User: A phenylalanine beside a histidine stands out on the target helix at this site. The target is a STAS domain-containing protein from Halarcobacter, and the binder is an antibody Fv.

Target: MKSNYLISNNIAIFTLNPEDKHLDDMGVKILQTAKKEFVHSTIFDLALFDVISSEDIAFIEKLVQILKLHNIEVIVCNFNVYSASILFHFVENISFKTELNVQKAMDAIKSNKKK

Starting design: VH: QVQLQESGPGLVKPSETLSLTCTVSGGSSSGSLTLRGWIRQPPGKGLEWIGSILNDEGAIYNPSLKSRVTISVDTSKNQFSLKMNSMTAADTAVYYCARGSLISSDDDDDDDDSQRLYWGQGTLVTVSS VL: QSALTQPPSVSGAPGQRVAISCTGSSANIGASNYVHWYQQLPRTAPKLLIYGSNKRPSGVPDRFSGSQSGTSASLVITGLQPEDEADYFCQSFDDTIVLRVFGTGTKVTVL

Here is the predicted structure of the unmutated complex.
């Protein structure tokens, strides 16, 4: 897979590559990484997405659902105005939490853990 | 519940600038991403999206209107605005503001709230000498 | 201007079935972008009737249904009621202008 990740504060931060939407096993690879690194919280960083299609939204939603079924929290972040515009057209049909950037996503995860 | 109210002049002279304000009241913040927009509807005709702004940063405008439209946000007053230059009779329409936010699944009310885009009542703007 | 094409009007007697077509292009409906439907009563803002092409918000009767295929979508009203007399607009997302686009509108008349 062309997407990469890093671990910070027990959170796996995946910088998703839009070319990976064609991999049938992308959800398995992300899940295996989260389990290998012993994380229960992940961030999907969309910094590499300049333009988002309905296919990209379906790809992200599929990954999110796989992780949620395994009790792994997911926050998606780093939308530009173009990606946000299309996302809001789909908003009634998606289930993932969003934040503006990686730092805000990390802050949101930290706040939830204190509860 | 979020409520939106348009305010501004109902009558604008040709070639002048329309200035409308949308005031947002009620509701709770349910995410970090807020898309604000303006829509218009000429009498007896269809709807046209004028443009959208993400939070208070980037905006996208309808290409047919882009040269004369500006959308801006005043978060301190919970308001956002439309300015449209060089008004003509063809711009006579009801103008609506709209606001959407992303609802996450960890907010327990998303199954009961199938609408994420809130509209104002609309305000008629007539362009006439 | 990118607009979705709808018939200007359709009519039916109470209890009958009416269908409203919505035709777009490869840049919008044909790009697998969802189609939403709005009902607009006179002198009011449009209200969401169908979202995600075929789903109903809470409070919308099951006599309203939607579908999408290729570059087109359809709204079907069965068991037509007098209160269904309104304007109906489809709405999708256009990948070229990166904004929502609306249909031309259809007036439903209950005979």
């Amino acid at each position: 897979m062309k997407s990469n990740y890093l671990i910070s504060n027990n959170i796996a931060i995946f910088t998703l590559n839009p070319e990976d939407k064609h991999l049938d096993d992308m959800g398995v690879k992300i899940l295996q990484t989260a389990k290998k690194e012993f994380v229960h919280s992940t961030i999907f960083d969309l910094a590499l997405f300049d333009v988002i299609s309905s296919e990209d939204i379906a790809f992200i939603e599929k990954l999110v659902q796989i992780l949620k079924l395994h009790n792994i929290e997911v926050i998606v972040c780093n939308f530009n105005v173009y990606s946000a515009s299309i996302l809001f057209h789909f908003v009634e049909n998606i289930s993932f939490k969003t934040e503006l950037n990686v730092q805000k996503a990390m802050d949101a995860i930290k706040s939830n853990k204190k509860k | 519940q979020v409520q939106l109210q348009e305010s501004g002049p109902g009558l604008v002279k040709p070639s002048e600038t329309l200035s409308l304000t949308c005031t947002v009241s009620g509701g709770s913040s349910s995410g970090s991403l807020t898309l604000r927009g303006w829509i218009r509807q000429p009498p007896g005709k269809g709807l046209e999206w004028i443009g959208s702004i993400l939070n208070d940063e980037g905006a996208i405008y309808n290409p047919s209107l882009k040269s004369r439209v500006t959308i801006s946000v005043d978060t301190s007053k919970n308001q956002f605005s439309l300015k449209m230059n060089s008004m003509t009779a063809a711009d006579t329409a009801v103008y609506y503001c709209a606001r959407g936010s992303l609802i996450s699944s960890d907010d327990d009310d998303d199954d009961d709230d199938s609408q994420r885009l809130y509209w104002g009542q609309g305000t008629l703007v007539t362009v006439s000498s | 201007q990118s607009a979705l094409t709808q018939p200007p009007s359709v009519s039916g007697a109470p209890g009958q079935r009416v269908a409203i077509s919505c035709t777009g292009s490869s840049a919008n409906i044909g790009a697998s972008n969802y189609v939403h439907w709005y009902q607009q009563l006179p002198r009011t803002a449009p209200k969401l009737l169908i979202y995600g092409s075929n789903k109903r918000p809470s409070g919308v009767p099951d006599r309203f249904s939607g579908s999408q295929s290729g570059t087109s979508a359809s709204l079907v009203i069965t068991g037509l009621q007098p209160e269904d007399e309104a304007d109906y607009f489809c709405q999708s997302f256009d990948d070229t202008i990166v904004l929502r686009v609306f249909g031309t509108g259809t007036k439903v008349t209950v005979l």

How are they arranged?

Expert: The heavy chain (HC) meets that phenylalanine, Phe88, and the light chain (LC) meets His89. Numbering is sequential along each chain, and residues without a chain label are the target's. Every structure and outcome here is predicted, not measured.

User: What's the predicted effect on binding, of HC serine 32 to arginine with LC serine 92 to proline? The serines graze Glu99 and His89, respectively.

Expert: Negative, strongly. No credible pose forms. Proline may distort its loop, though either replacement could be responsible.

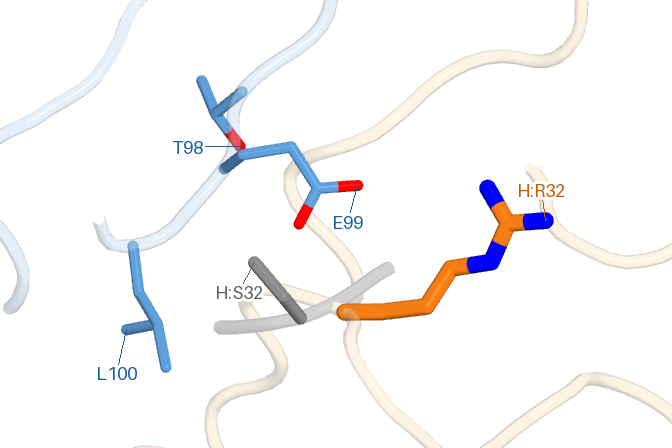
HC serine 32 to arginine near Thr98, Glu99 and Leu100, with the old side chain gray, the new orange and the target blue. Only one of the repeated predictions is pictured each time, with dashes for its possible hydrogen bonds; only those that persist from model to model count as bonds in the text.

User: Is the interaction likely to be reinforced by LC histidine 36 to asparagine with LC leucine 99 to asparagine? The histidine packs against His89 and hydrogen-bonds to its backbone; the leucine brushes Ser85.

Expert: No, likely undermined. LC Asn36 only skims Glu92 and Asn93, and LC Asn99 skims His89. Losing the histidine's grip probably contributes.

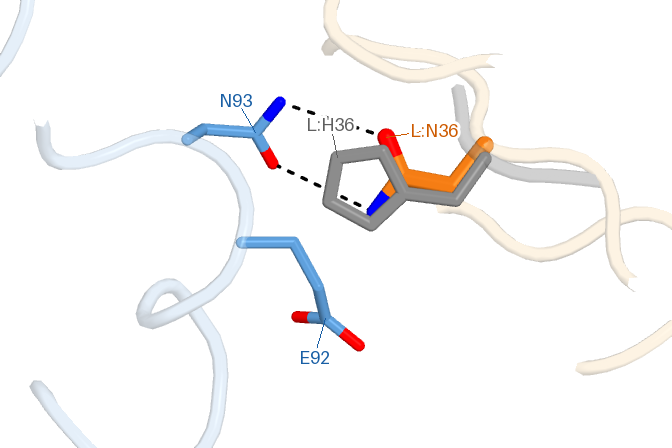
LC histidine 36 to asparagine near Glu92 and Asn93, with the old binder overlaid on the new pose.

User: Describe the change in predicted affinity from HC glycine 100 to alanine with LC arginine 100 to glutamate. The glycine grazes Phe88; the arginine hydrogen-bonds to its backbone.

Expert: Predicted affinity rises, and this becomes the working design. HC Ala100 packs against Val91, while LC Glu100 packs against His89 and hydrogen-bonds to its backbone. HC Leu35 also gains Ala84 and Leu87. The methyl may fill a gap, and the acid may suit histidine, but their contributions aren't separable.

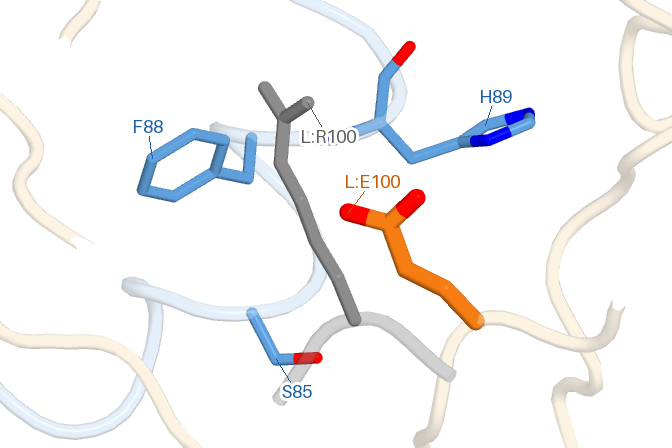
LC arginine 100 to glutamate near Ser85, Phe88 and His89.

User: In what direction, if any, would HC alanine 59 to threonine with HC glutamine 115 to isoleucine move binding? The alanine has no steady contact; the glutamine brushes Glu92.

Expert: Sharply downward, in the prediction. HC Thr59 grazes Val81, and HC Ile115 grazes Val91 and Glu92. HC Leu35 loses Ala84, Leu87 and Val91, suggesting an indirect cost.

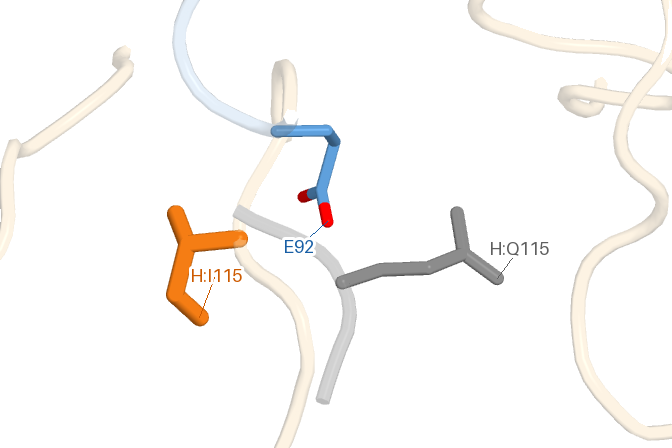
HC glutamine 115 to isoleucine beside Glu92.

User: Would HC isoleucine 103 to proline with HC serine 105 to alanine likely compromise the hold? The isoleucine lies along Ser95, Phe96 and Lys97. The serine packs against Ile75 and hydrogen-bonds to Glu99. Both form backbone bonds with Thr98.

Expert: Yes, likely compromising it. The Thr98 bonds survive, but the pose shifts. HC Ala105 loses the Glu99 bond and gains a backbone bond to Asn112. HC Pro103 packs only against Ile94, so its shorter reach may be the cost.

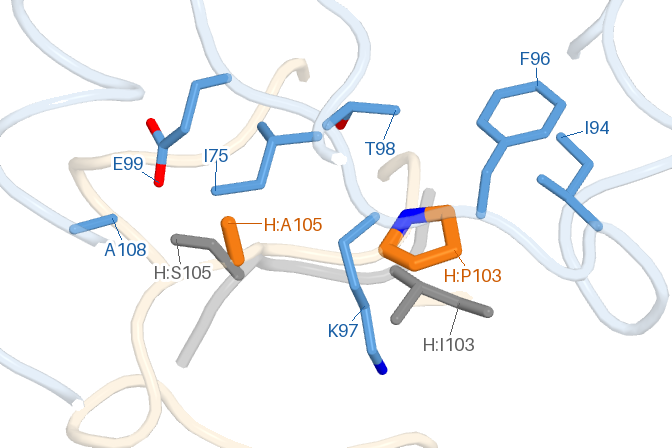
HC isoleucine 103 to proline and serine 105 to alanine along Ile94 and Phe96 through Glu99.

User: What's the predicted effect of HC aspartate 56 to asparagine with HC serine 105 to alanine? The aspartate has no steady contact; the serine meets Ile75, Thr98 and Glu99.

Expert: Strongly negative, with no reliable pose. Alanine allowed a pose in the previous variant, which casts suspicion on asparagine, though contacts don't explain why.

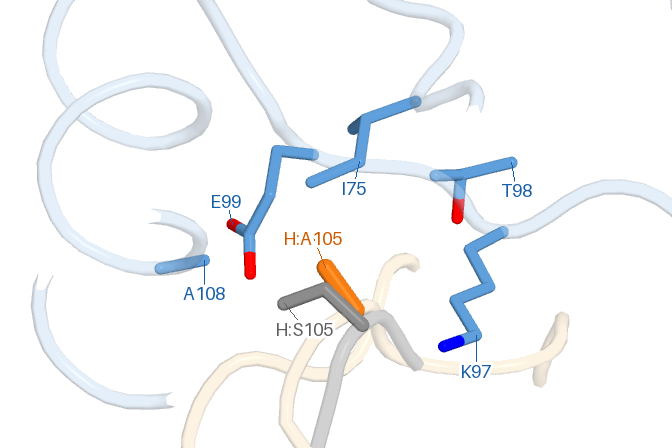
HC serine 105 to alanine near Ile75, Thr98 and Glu99.

User: Is the interaction likely reinforced by LC tyrosine 34 to lysine with LC valine 98 to threonine? The tyrosine packs against Phe90 and Asn93, its backbone bonding to His89. The valine grazes Val51 and Ser85.

Expert: No, likely badly undermined. The complex has no dependable pose, perhaps because lysine lacks a flat ring to cover Phe90.

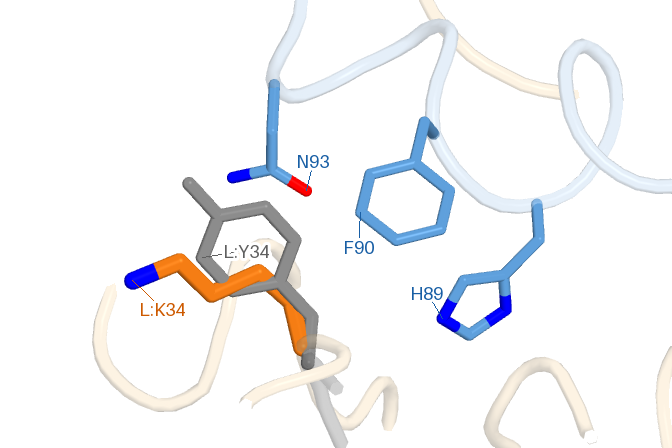
LC tyrosine 34 to lysine near His89, Phe90 and Asn93, overlaid on the earlier pose.

User: How does predicted affinity change with HC leucine 33 to alanine and HC arginine 99 to valine? The leucine rests on Phe79, Thr98 and Leu100; the arginine brushes Phe88.

Expert: It falls steeply, leaving no convincing pose. Alanine may leave a hydrophobic gap, and the arginine might have supported its loop.

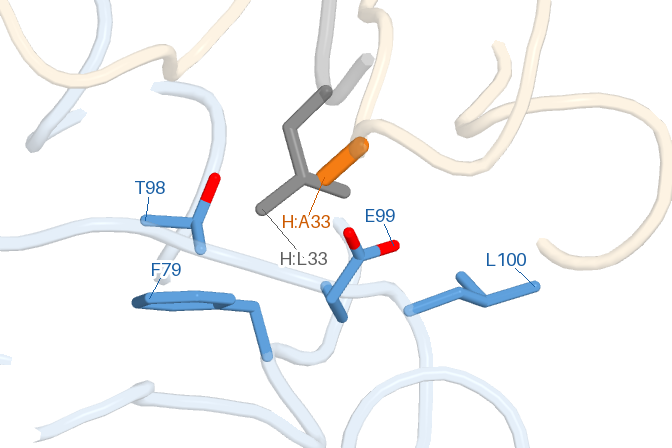
HC leucine 33 to alanine near Phe79, Thr98 and Leu100.

User: Which way would HC serine 105 to alanine with HC glutamine 115 to isoleucine move binding? The serine meets Ile75, Thr98 and Glu99; the glutamine brushes Glu92.

Expert: Upward, as modelled, making this the working design. HC Ala105 keeps its packing and Thr98 bond, trading the Glu99 bond for a backbone bond to Asn112. HC Ile115 packs against Glu92, and HC Ala100 gains Phe88. Closer packing may outweigh the lost bond. Both replacements appeared in losing variants, so context evidently matters.

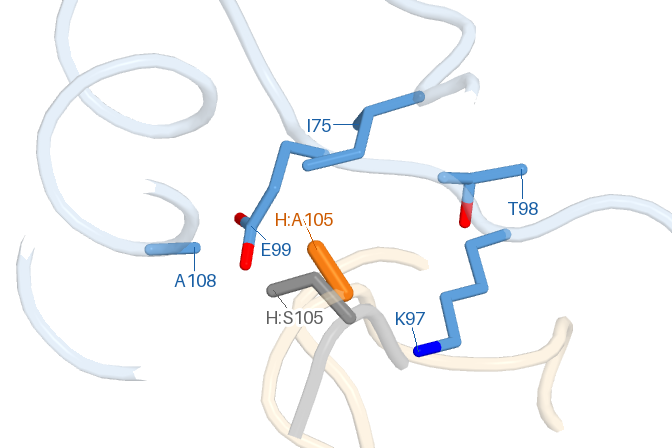
HC serine 105 to alanine among Ile75, Lys97, Thr98 and Glu99.

User: Would HC serine 52 to aspartate with HC leucine 54 to glutamine likely compromise the hold? The serine contacts Ala84 and Phe88; the leucine contacts Val81, Ala84 and Leu87.

Expert: Yes, likely severely. No trustworthy pose emerges. Burying charged and polar groups against this greasy patch probably costs hydration without compensation.

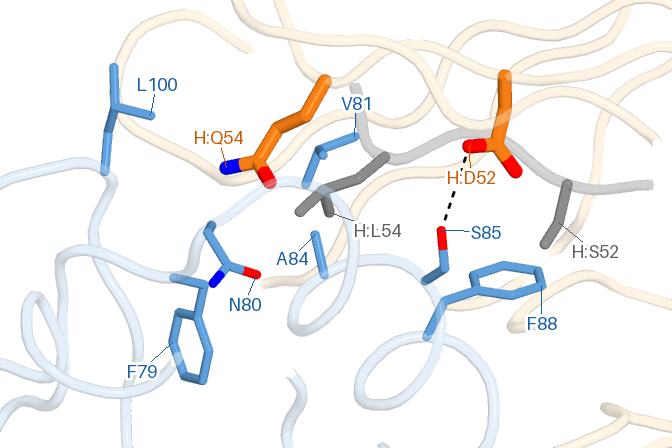
HC serine 52 to aspartate and leucine 54 to glutamine near Val81, Ala84 and Phe88.

User: What's the predicted effect of HC isoleucine 115 to leucine with LC tyrosine 34 to alanine? The isoleucine contacts Glu92; the tyrosine meets His89, Phe90 and Asn93.

Expert: Negative, heavily so, with no settled pose. Both variants lacking this tyrosine fare badly, suggesting its ring matters, though neither isolates it.

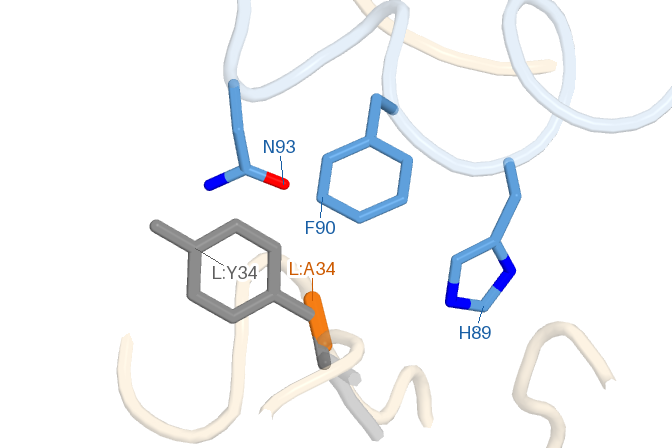
LC tyrosine 34 to alanine near His89, Phe90 and Asn93, overlaid on the earlier pose.

User: Might HC glycine 58 to arginine with HC serine 104 to threonine reinforce the interaction? The glycine skims Val81, Tyr82 and Ala84; the serine skims Lys97 through Glu99.

Expert: No, they likely weaken it greatly. HC Arg58 just grazes Val81, and HC Thr104 makes no steady contact. The pose shifts and HC Leu35 loses Ala84, Leu87 and Val91, possibly because added bulk reshapes the loops.

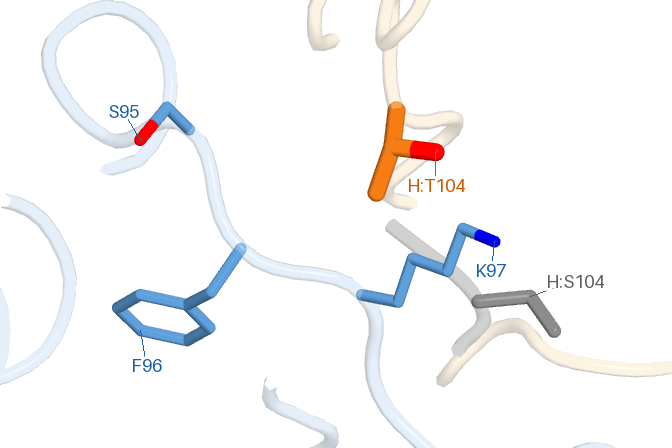
HC serine 104 to threonine near Ser95, Phe96 and Lys97, with the old binder overlaid on the new pose.

User: Describe predicted affinity after HC leucine 33 to phenylalanine with LC glutamate 100 to arginine. The leucine contacts Phe79 and Thr98 through Leu100; the glutamate contacts His89.

Expert: It drops sharply, and no credible pose remains. Arginine allowed one in the starting design, so the ring is suspect. Given the earlier alanine, this spot may need leucine's size.

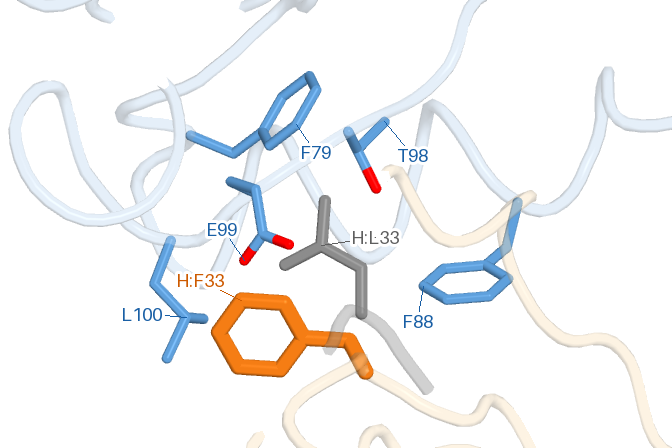
HC leucine 33 to phenylalanine near Phe79, Phe88 and Leu100.

User: Where would HC alanine 98 to methionine with LC glutamate 100 to asparagine move binding? The alanine packs against Phe88, the glutamate against His89.

Expert: Far downward, by prediction, without a reliable pose. Methionine may crowd Phe88, while asparagine gives up charge and reach.

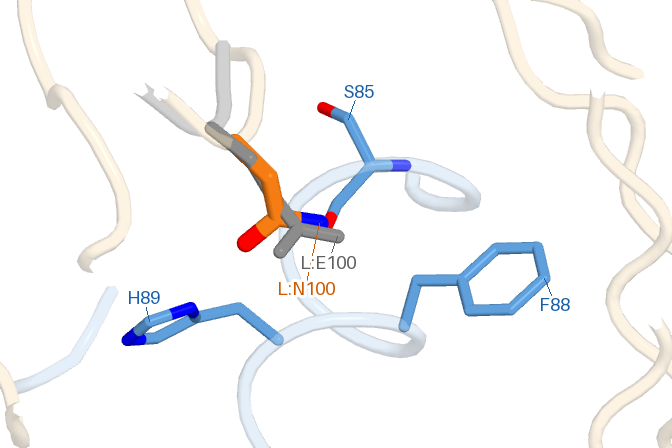
LC glutamate 100 to asparagine near Phe88 and His89, overlaid on the earlier pose.

User: Is the hold likely compromised by HC leucine 54 to glycine with HC serine 114 to arginine? The leucine covers Val81, Ala84 and Leu87; the serine brushes Glu92.

Expert: Yes, probably badly. No convincing pose forms. Glycine presumably leaves that hydrophobic patch bare, and the nearby acid is apparently not enough for arginine to compensate.

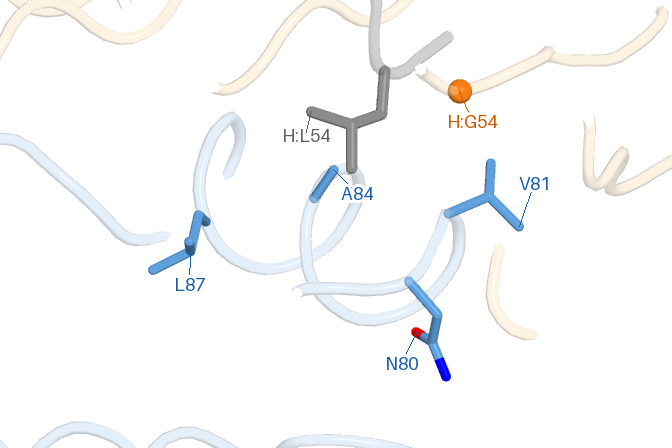
HC leucine 54 to glycine near Val81, Ala84 and Leu87.

User: What's the predicted effect of HC leucine 102 to tryptophan with LC phenylalanine 93 to tyrosine? The leucine sits among Leu87, Val91, Ile94 and Thr98; the phenylalanine contacts Ser85, Ile86 and His89.

Expert: Very negative, with no dependable pose. Tryptophan may overfill the pocket, or tyrosine's hydroxyl may lack a partner.

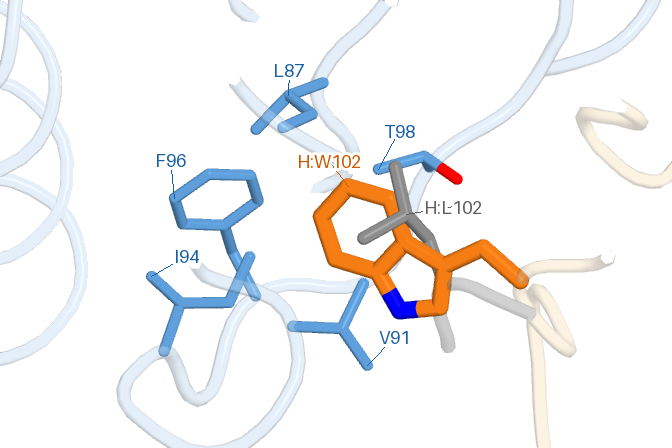
HC leucine 102 to tryptophan among Leu87, Val91, Ile94 and Thr98.

User: Is the interaction likely reinforced by HC serine 52 to asparagine with HC leucine 54 to asparagine? Together the old residues cover Val81, Ala84, Leu87 and Phe88.

Expert: No, likely much weakened, with no trustworthy pose. Even uncharged amides seem poorly suited to this nonpolar surface.

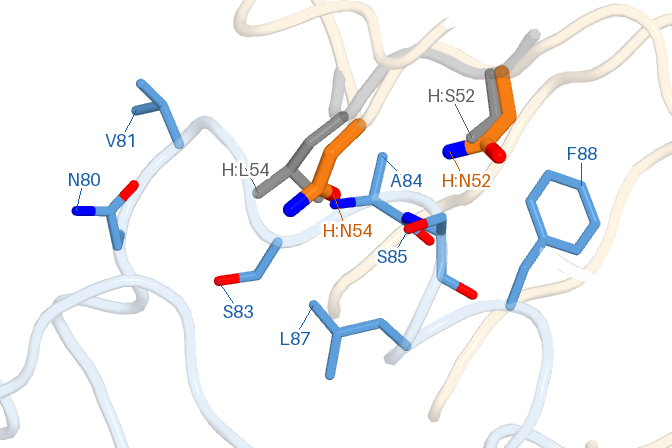
HC serine 52 and leucine 54 to asparagine near Ala84, Leu87 and Phe88, overlaid on the earlier pose.

User: Which design is best overall?

Expert: The working design, carrying HC Ala100, HC Ala105, HC Ile115 and LC Glu100. It is predicted to bind far better than the start, with a confidently modelled interface.

Final design: VH: QVQLQESGPGLVKPSETLSLTCTVSGGSSSGSLTLRGWIRQPPGKGLEWIGSILNDEGAIYNPSLKSRVTISVDTSKNQFSLKMNSMTAADTAVYYCARASLISADDDDDDDDSIRLYWGQGTLVTVSS VL: QSALTQPPSVSGAPGQRVAISCTGSSANIGASNYVHWYQQLPRTAPKLLIYGSNKRPSGVPDRFSGSQSGTSASLVITGLQPEDEADYFCQSFDDTIVLEVFGTGTKVTVL

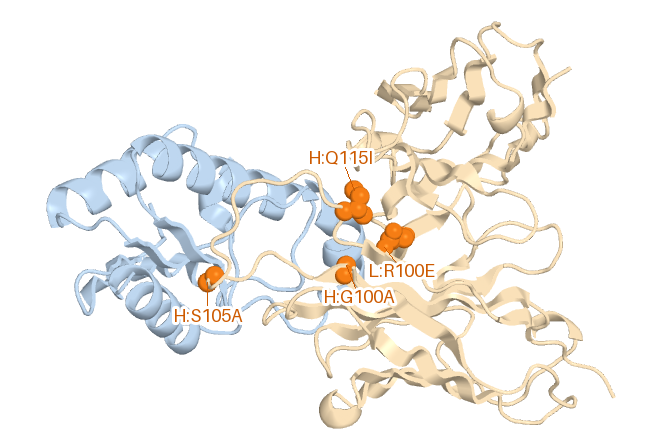
The final complex, with the target pale blue, the binder pale orange and changed side chains as orange spheres.

User: What does this target want from a binder?

Expert: The predictions favor leucines at HC 33, 35, 54 and 102 against the hydrophobic face spanning Phe79, Val81, Ala84, Leu87, Phe88 and Val91. Small residues at HC 52, 98 and 100 leave room for Phe88. HC Ile103 and HC Ala105 pair their backbones with Thr98, while HC Ile115 packs against Glu92. Around His89 and Phe90, the predictions favor rings at LC 34, 36 and 93, and glutamate at LC 100.

They disfavor larger polar groups on the hydrophobic face, shrinking or enlarging its leucines, and removing those LC rings. Since replacements come in pairs, each single-position preference remains an inference.